Interviewer: A tryptophan sits in a loop of our target, a transcriptional repressor from Megasphaera. The target reads: MENNIFGKRLKQALEYRQMRAVDLARKTGLTRGIISSYINGRWKAKQTNVMLIARALHVSESWLMGYDVRMEPDTDSLTSTLSSDETQLLSLYRTLDDTNKKAVLDFVRFKNLDNEQK

The starting nanobody, numbered sequentially rather than by an antibody scheme, reads: QVQLQESGGGLVQAGGSLRLSCAASGRTSSLFTMGWFRQAPGKEREFVTAIQLDGDSTNYADSVKGRFTISRDNAKNTAYLQMNSLKPEDTAVYYCAGAKNGGYEDTEEYDYWGQGTQVTVSS

Predicted starting complex, target first:
């Protein structure tokens, strides 16, 4: 029995993103009927619809099609160049007033000088 | 920029058969799905059947399963609907439809429409 890998991964991605089929339909412009047909393997998706779905679910198009790659999209150079610590630092920094922003920058500069003298 | 033209409609007695054709012209490389809908007087247009580009992926409304067969000839850009064991309730205007990317059971999924051909089944 030929497996419906696209449909299985589509369902997996919906569960992972906690998204219902109706939400995916809204985001892609596809009908719920089309999405259900893909999940159940009754209907084949044209490549353009695969791309729309992958973008809406924020998953790799290749992963969705059944290739042995990461589920997360191959855009890590644009969206995940920062570590979790760096992301938290920027989030906290942005809540500071100008005086405290300057103080934080001065502190970092001071620590850089301290590191250089070791 | 796809035009669809139906042919093959007519009057037939209950239990009889008809074969409808839908010829596509223009930029037919955009037709991933071809399908048939029908509309009886005073009713909404309803799904009958559809076929995808591979010629094997088909879907039929429950009311026509086992009686109607859809096929397509991609070399001629033509879809066919073989209608057997026709019933008076099959009387309707039959519309050919085409879809670029999706096309399943809802009219909103189809991008191109023919002008329709009348099928009348007498009892």
């Amino acid at each position: 029995m030929e497996n419906n890998i696209f449909g299985k991964r589509l369902k997996q991605a919906l569960e992972y993103r906690q998204m219902r089929a109706v939400d995916l339909a809204r985001k892609t412009g596809l009908t719920r009927g089309i999405i259900s047909s893909y999940i159940n393997g009754r209907w084949k998706a044209k490549q353009t619809n695969v791309m729309l779905i992958a973008r809406a679910l924020h998953v790799s198009e290749s992963w969705l099609m059944g290739y042995d790659v990461r589920m997360e999209p191959d855009t890590d150079s644009l969206t995940s160049t920062l570590s979790s610590d760096e992301t938290q630092l920027l989030s906290l920094y942005r809540t500071l007033d100008d005086t405290n922003k300057k103080a934080v920058l001065d502190f970092v500069r001071f620590k850089n000088l301290d590191n250089e003298q070791k | 920029q796809v035009q669809l033209q139906e042919s093959g409609g007519g009057l037939v007695q209950a239990g009889g058969s008809l074969r409808l054709s839908c010829a596509a012209s223009g930029r037919t490389s955009s037709l991933f799905t071809m399908g048939w809908f029908r509309q009886a007087p005073g009713k909404e247009r309803e799904f009958v059947t559809a076929i995808q580009l591979d010629g094997d992926s088909t879907n039929y409304a429950d009311s026509v399963k086992g009686r109607f067969t859809i096929s397509r000839d991609n070399a001629k850009n033509t879809a066919y609907l073989q209608m057997n064991s026709l019933k008076p309730e099959d009387t309707a205007v039959y519309y050919c439809a085409g879809a670029k990317n999706g096309g399943y059971e809802d009219t909103e999924e189809y991008d191109y429409w023919g002008q329709g051909t009348q099928v009348t089944v007498s009892s």

How does it meet that tryptophan?

Designer: The binder's A50, Q52, N59 and Y104 pack around the target's W43, while CDR3 also reaches the target's T31, I34, K46 and T48. Nothing here is measured; structures and outcomes alike are computer predictions.

Interviewer: The first trial pairs F32Y with Y104D. F32, in CDR1, rests on the target's K46; Y104, in CDR3, lies against its S37 and W43 and hydrogen-bonds to R42. How does binding change?

Designer: Predicted binding erodes sharply, and no reliable pose emerges. Aspartate probably cannot replace the ring's broad surface, though either mutation could be responsible.

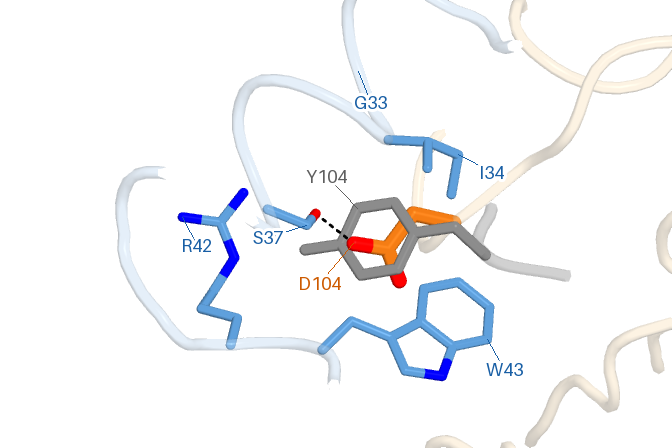
Y104D, old side chain gray and new orange, with target residues including S37, R42 and W43 in blue. Each close-up shows one of several predicted models, with close polar atoms joined by dashes; some don't hold up in repeat predictions, and the text doesn't count them.

Interviewer: G55D changes a CDR2 glycine with no lasting target contact. Which way does affinity shift?

Designer: Steeply downward, in the prediction, with no dependable placement. Contacts don't explain it; the loop may need glycine's backbone freedom.

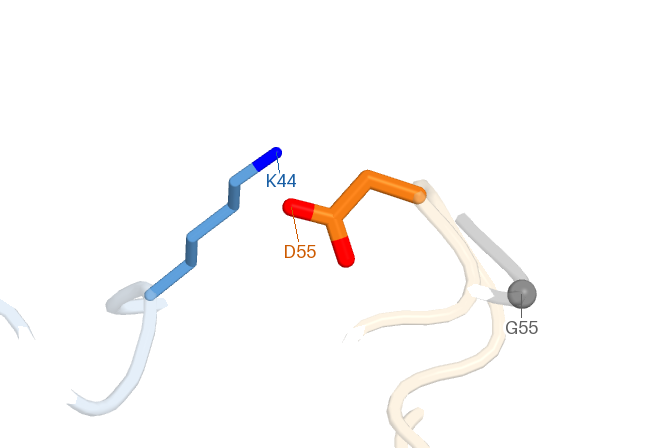
G55D, overlaid on the earlier pose, with the target's K44.

Interviewer: Next come N59K and N101T. N59, in CDR2, touches the target's W43; N101, in CDR3, hydrogen-bonds to its K46, T48 and N49. Does the variant gain or lose affinity?

Designer: It is predicted to lose heavily, and its pose is uncertain. Lysine adds positive charge near a basic loop, and threonine may miss asparagine's partners. The effects can't be separated.

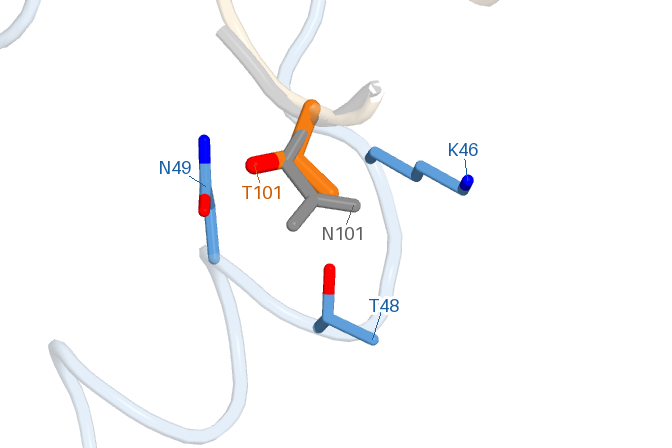
N101T, overlaid on the earlier pose, with the target's K46, T48 and N49.

Interviewer: G103, in CDR3, makes a backbone hydrogen bond to the target's W43. What does G103Y do?

Designer: It badly erodes modelled binding, leaving no trustworthy pose. With the backbone so close to the target, a ring probably has no room.

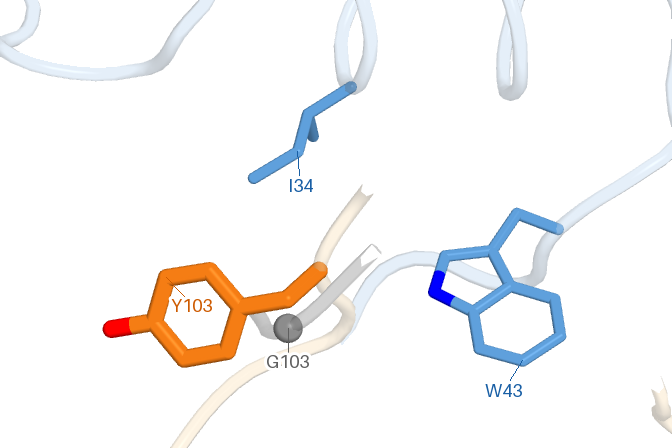
G103Y, overlaid on the earlier pose, with the target's I34 and W43.

Interviewer: Q52, in CDR2, packs against the target's W43 and K44 and hydrogen-bonds to K44's backbone. Where does Q52Y send affinity?

Designer: Far downward, by prediction, without a settled pose. A rigid ring likely cannot reproduce the slender amide's fit and backbone bond.

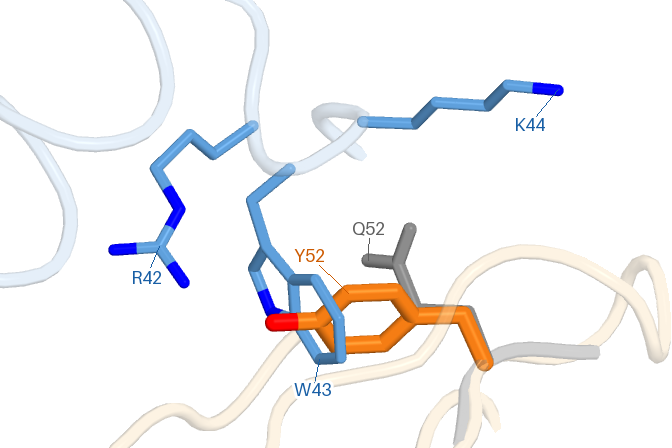
Q52Y, overlaid on the earlier pose, with the target's R42, W43 and K44.

Interviewer: E109, in CDR3, lies against the target's T31 and I34 and hydrogen-bonds to T31. Does E109S gain or lose?

Designer: It loses predicted affinity, and its placement is unreliable. Serine is probably too short to span the gap.

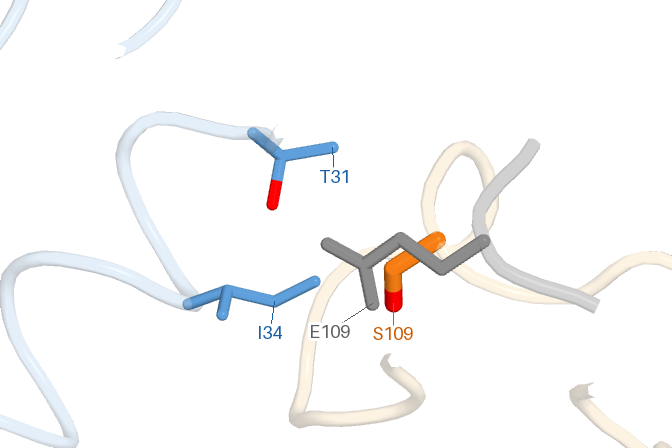
E109S with the target's T31 and I34.

Interviewer: Now E109D changes that glutamate alongside G102P, at a CDR3 glycine that grazes the target's I34, W43 and N49. What happens?

Designer: Computed binding erodes, with no convincing pose. Aspartate keeps the charge but shortens the reach, while proline restricts the backbone. Either could matter.

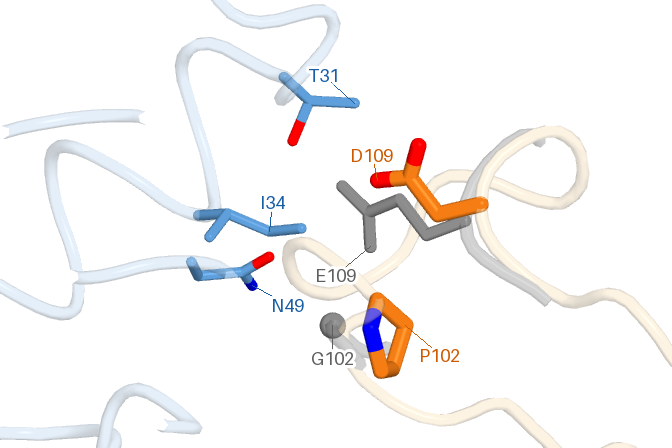
E109D and G102P, overlaid on the earlier pose, with the target's T31, I34 and N49.

Interviewer: Take T33A with K100R. T33, in CDR1, brushes the target's W43; K100, in CDR3, bonds to its K46 through the binder's backbone. Which direction?

Designer: Upward; predicted affinity rises, and this becomes the working design. Both positions keep their contacts, but others shift. The backbone bond to W43 passes from G103 to G102, Y104 meets the target's I34, and D106 bonds to its T31. N59 leaves W43, and N101 loses its bond to K46. CDR3 may be settling better, though neither mutation can claim the credit alone.

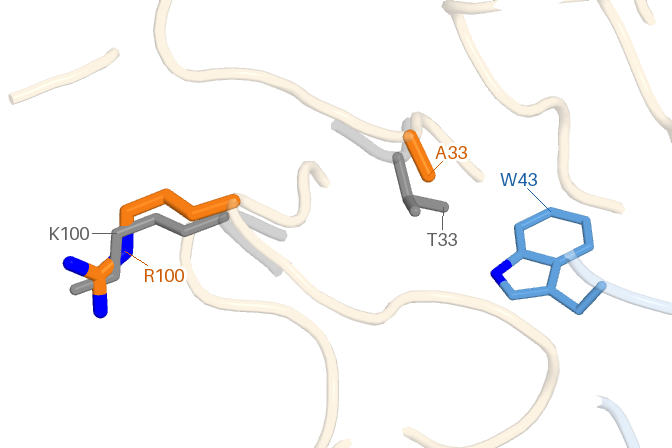
K100R and T33A with the target's W43.

Interviewer: Q52 still holds the target's W43 and K44. Does Q52F gain or lose against the new working design?

Designer: The predicted loss is large, with no credible pose. Both rings fare badly, suggesting this spot needs glutamine's shape or hydrogen bonding.

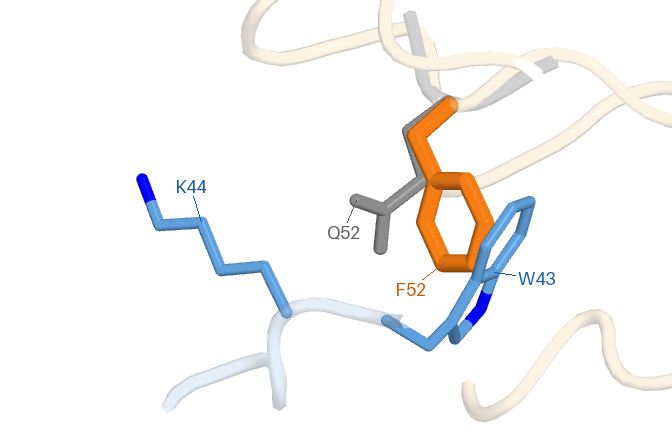
Q52F, overlaid on the earlier pose, with the target's W43 and K44.

Interviewer: Y104 now covers the target's G33, I34, S37, R42 and W43, hydrogen-bonding to R42. How does Y104R affect binding?

Designer: It erodes severely in the prediction, and the pose is unresolved. Arginine might be repelled by R42, but the aspartate variant also suffered, so losing the ring is the simpler inference.

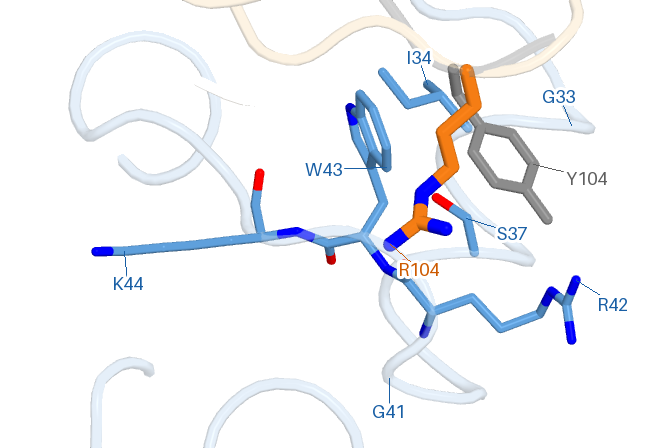
Y104R, overlaid on the earlier pose, with target residues including I34, S37, R42 and W43.

Interviewer: I51, in CDR2, only skims the target's W43. Which way does I51Y move affinity?

Designer: Neither way; predicted affinity is about unchanged, and the mutation isn't kept. Tyrosine also just skims W43, though the binder's S57 now packs there. This side chain probably contributes little directly.

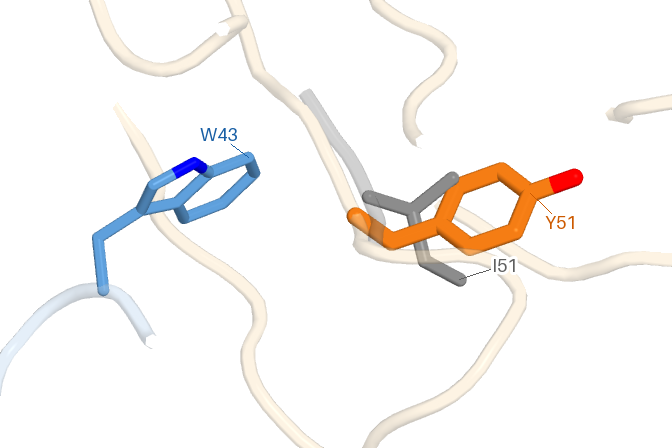
I51Y with the target's W43.

Interviewer: F32H comes with D54G. F32 lies against the target's K44 and K46; D54, in CDR2, forms a salt bridge with K44. Gain or loss?

Designer: A predicted loss. H32 stays on K46 and bonds to K44's backbone, the binder's S30 bonds to K46, and S57 meets W43, but G54 has no stable contact. Losing the bridge or phenylalanine's nonpolar surface might outweigh those additions; this trial can't say which.

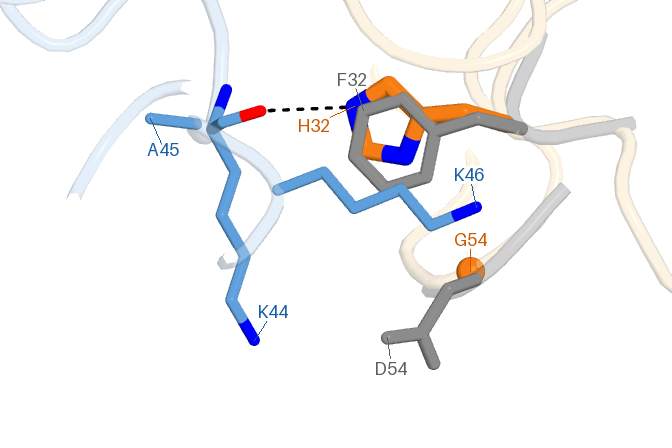
F32H and D54G with the target's K44, A45 and K46.

Interviewer: In the working design, N59 hydrogen-bonds to the target's R42. What does N59Q do?

Designer: It boosts predicted binding and joins the working design. Q59 bonds to R42's backbone and packs against both R42 and W43, although Y104 slips off I34. The extra methylene probably lets it bond and pack at once.

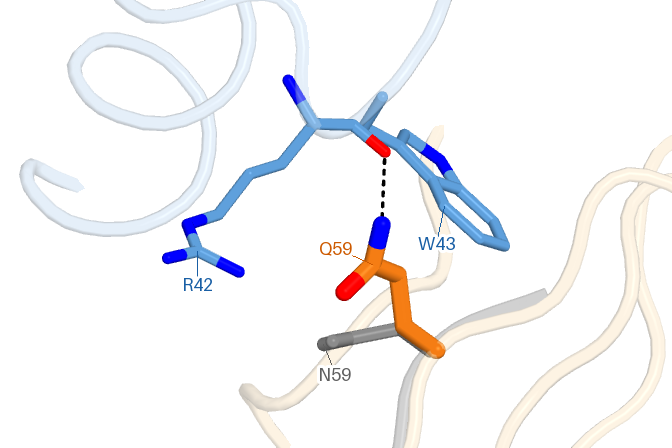
N59Q, with the old binder overlaid on the new pose, beside the target's R42 and W43.

Interviewer: N101 now hydrogen-bonds to the target's T48. Where does N101I take affinity?

Designer: Sharply downward, as modelled. Isoleucine packs against T48 and N49, but its side chain cannot hydrogen-bond. Nonpolar bulk seems a poor exchange at this polar helix.

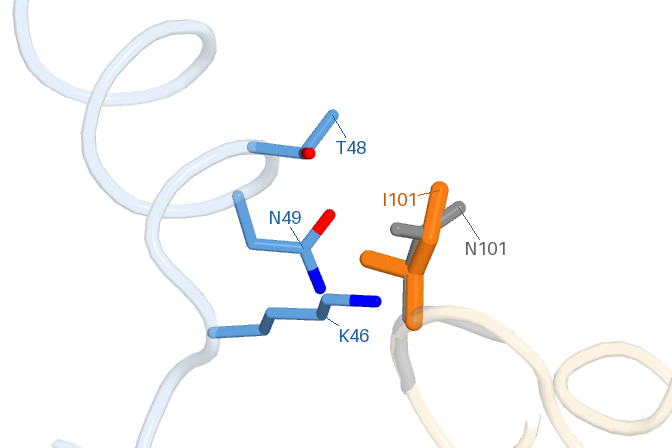
N101I with the target's K46, T48 and N49.

Interviewer: Consider N101D with F32Y, where N101 holds the target's T48 and F32 rests on its K46. Does that gain or lose?

Designer: It loses a great deal of predicted affinity. Yet D101 keeps the T48 bond and forms a salt bridge with K46, while Y32 stays on K46 and bonds to K44's backbone. The contacts don't explain the drop. Stripping water from the new polar groups may be costly, but neither mutation is isolated.

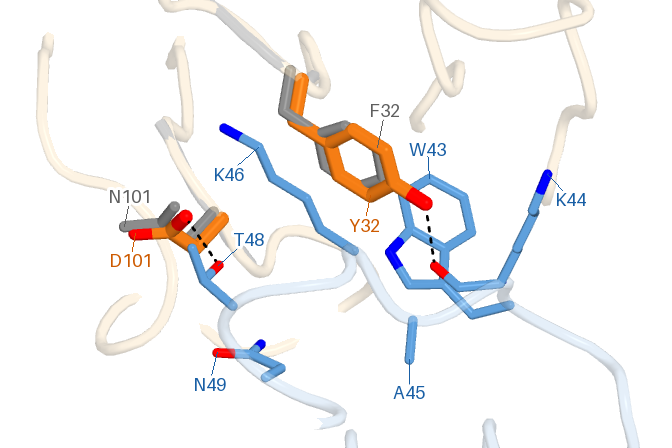
F32Y and N101D with target residues including K44, K46 and T48.

Interviewer: R27E changes a CDR1 residue with no regular target contact, together with A50I, where a CDR2 alanine sits against the target's W43. How does binding respond?

Designer: Predicted binding erodes greatly, and no firm pose appears. Isoleucine may crowd the tryptophan, although the charge reversal could contribute.

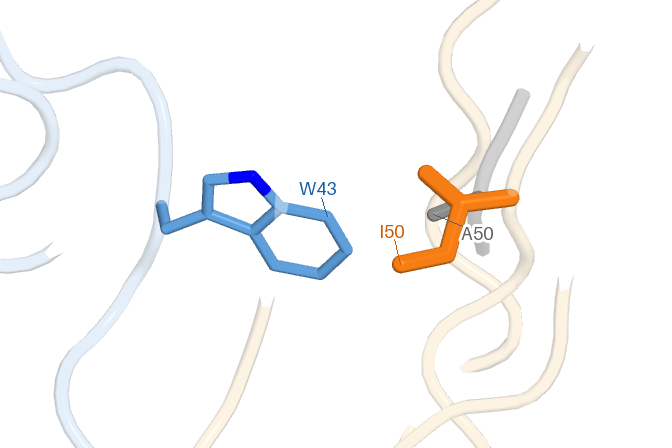
A50I with the target's W43.

Interviewer: D54E lengthens the acid that pairs with the target's K44. Which direction?

Designer: Neither; computed affinity barely changes, so D54 stays. E54 makes no persistent contact, suggesting the bridge matters little and is unlikely by itself to explain the loss with F32H and D54G.

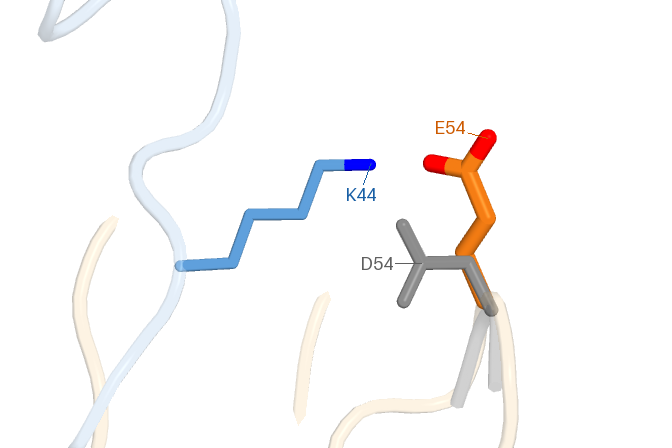
D54E with the target's K44.

Interviewer: Which design comes out best?

Designer: The one carrying T33A, K100R and N59Q. It is predicted to bind far better than the start, with moderate confidence in its interface. It reads: QVQLQESGGGLVQAGGSLRLSCAASGRTSSLFAMGWFRQAPGKEREFVTAIQLDGDSTQYADSVKGRFTISRDNAKNTAYLQMNSLKPEDTAVYYCAGARNGGYEDTEEYDYWGQGTQVTVSS

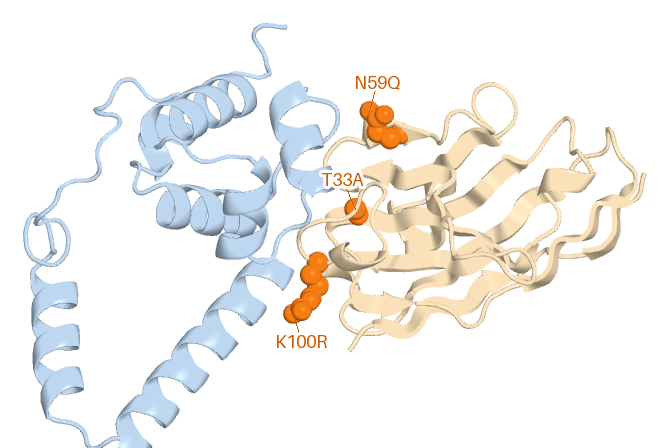
The final complex, target pale blue and binder pale orange, with side chains that differ from the start as orange spheres.

Interviewer: So what does this target want from a binder?

Designer: The predictions favor a close fit around its W43: alanines at binder positions 33 and 50, glutamines at 52 and 59 that pack while bonding to the target's backbone, and tyrosine at 104, lying across W43 and S37. On the flanks, they favor F32 against the target's K46, R100 bonding to it through the backbone, asparagine at 101 for T48, and a long glutamate at 109 for T31 and I34, with D106 also holding T31. The evidence for positions 32, 33, 50 and 100 comes only from paired mutations.

They favor keeping glycine at 55 and 103, and possibly 102, and avoiding rings at 52, charge at 104, nonpolar bulk at 101 and shorter side chains at 109. Positions 51 and 54 look more forgiving, and extra contacts alone, even salt bridges, do not guarantee better predicted binding.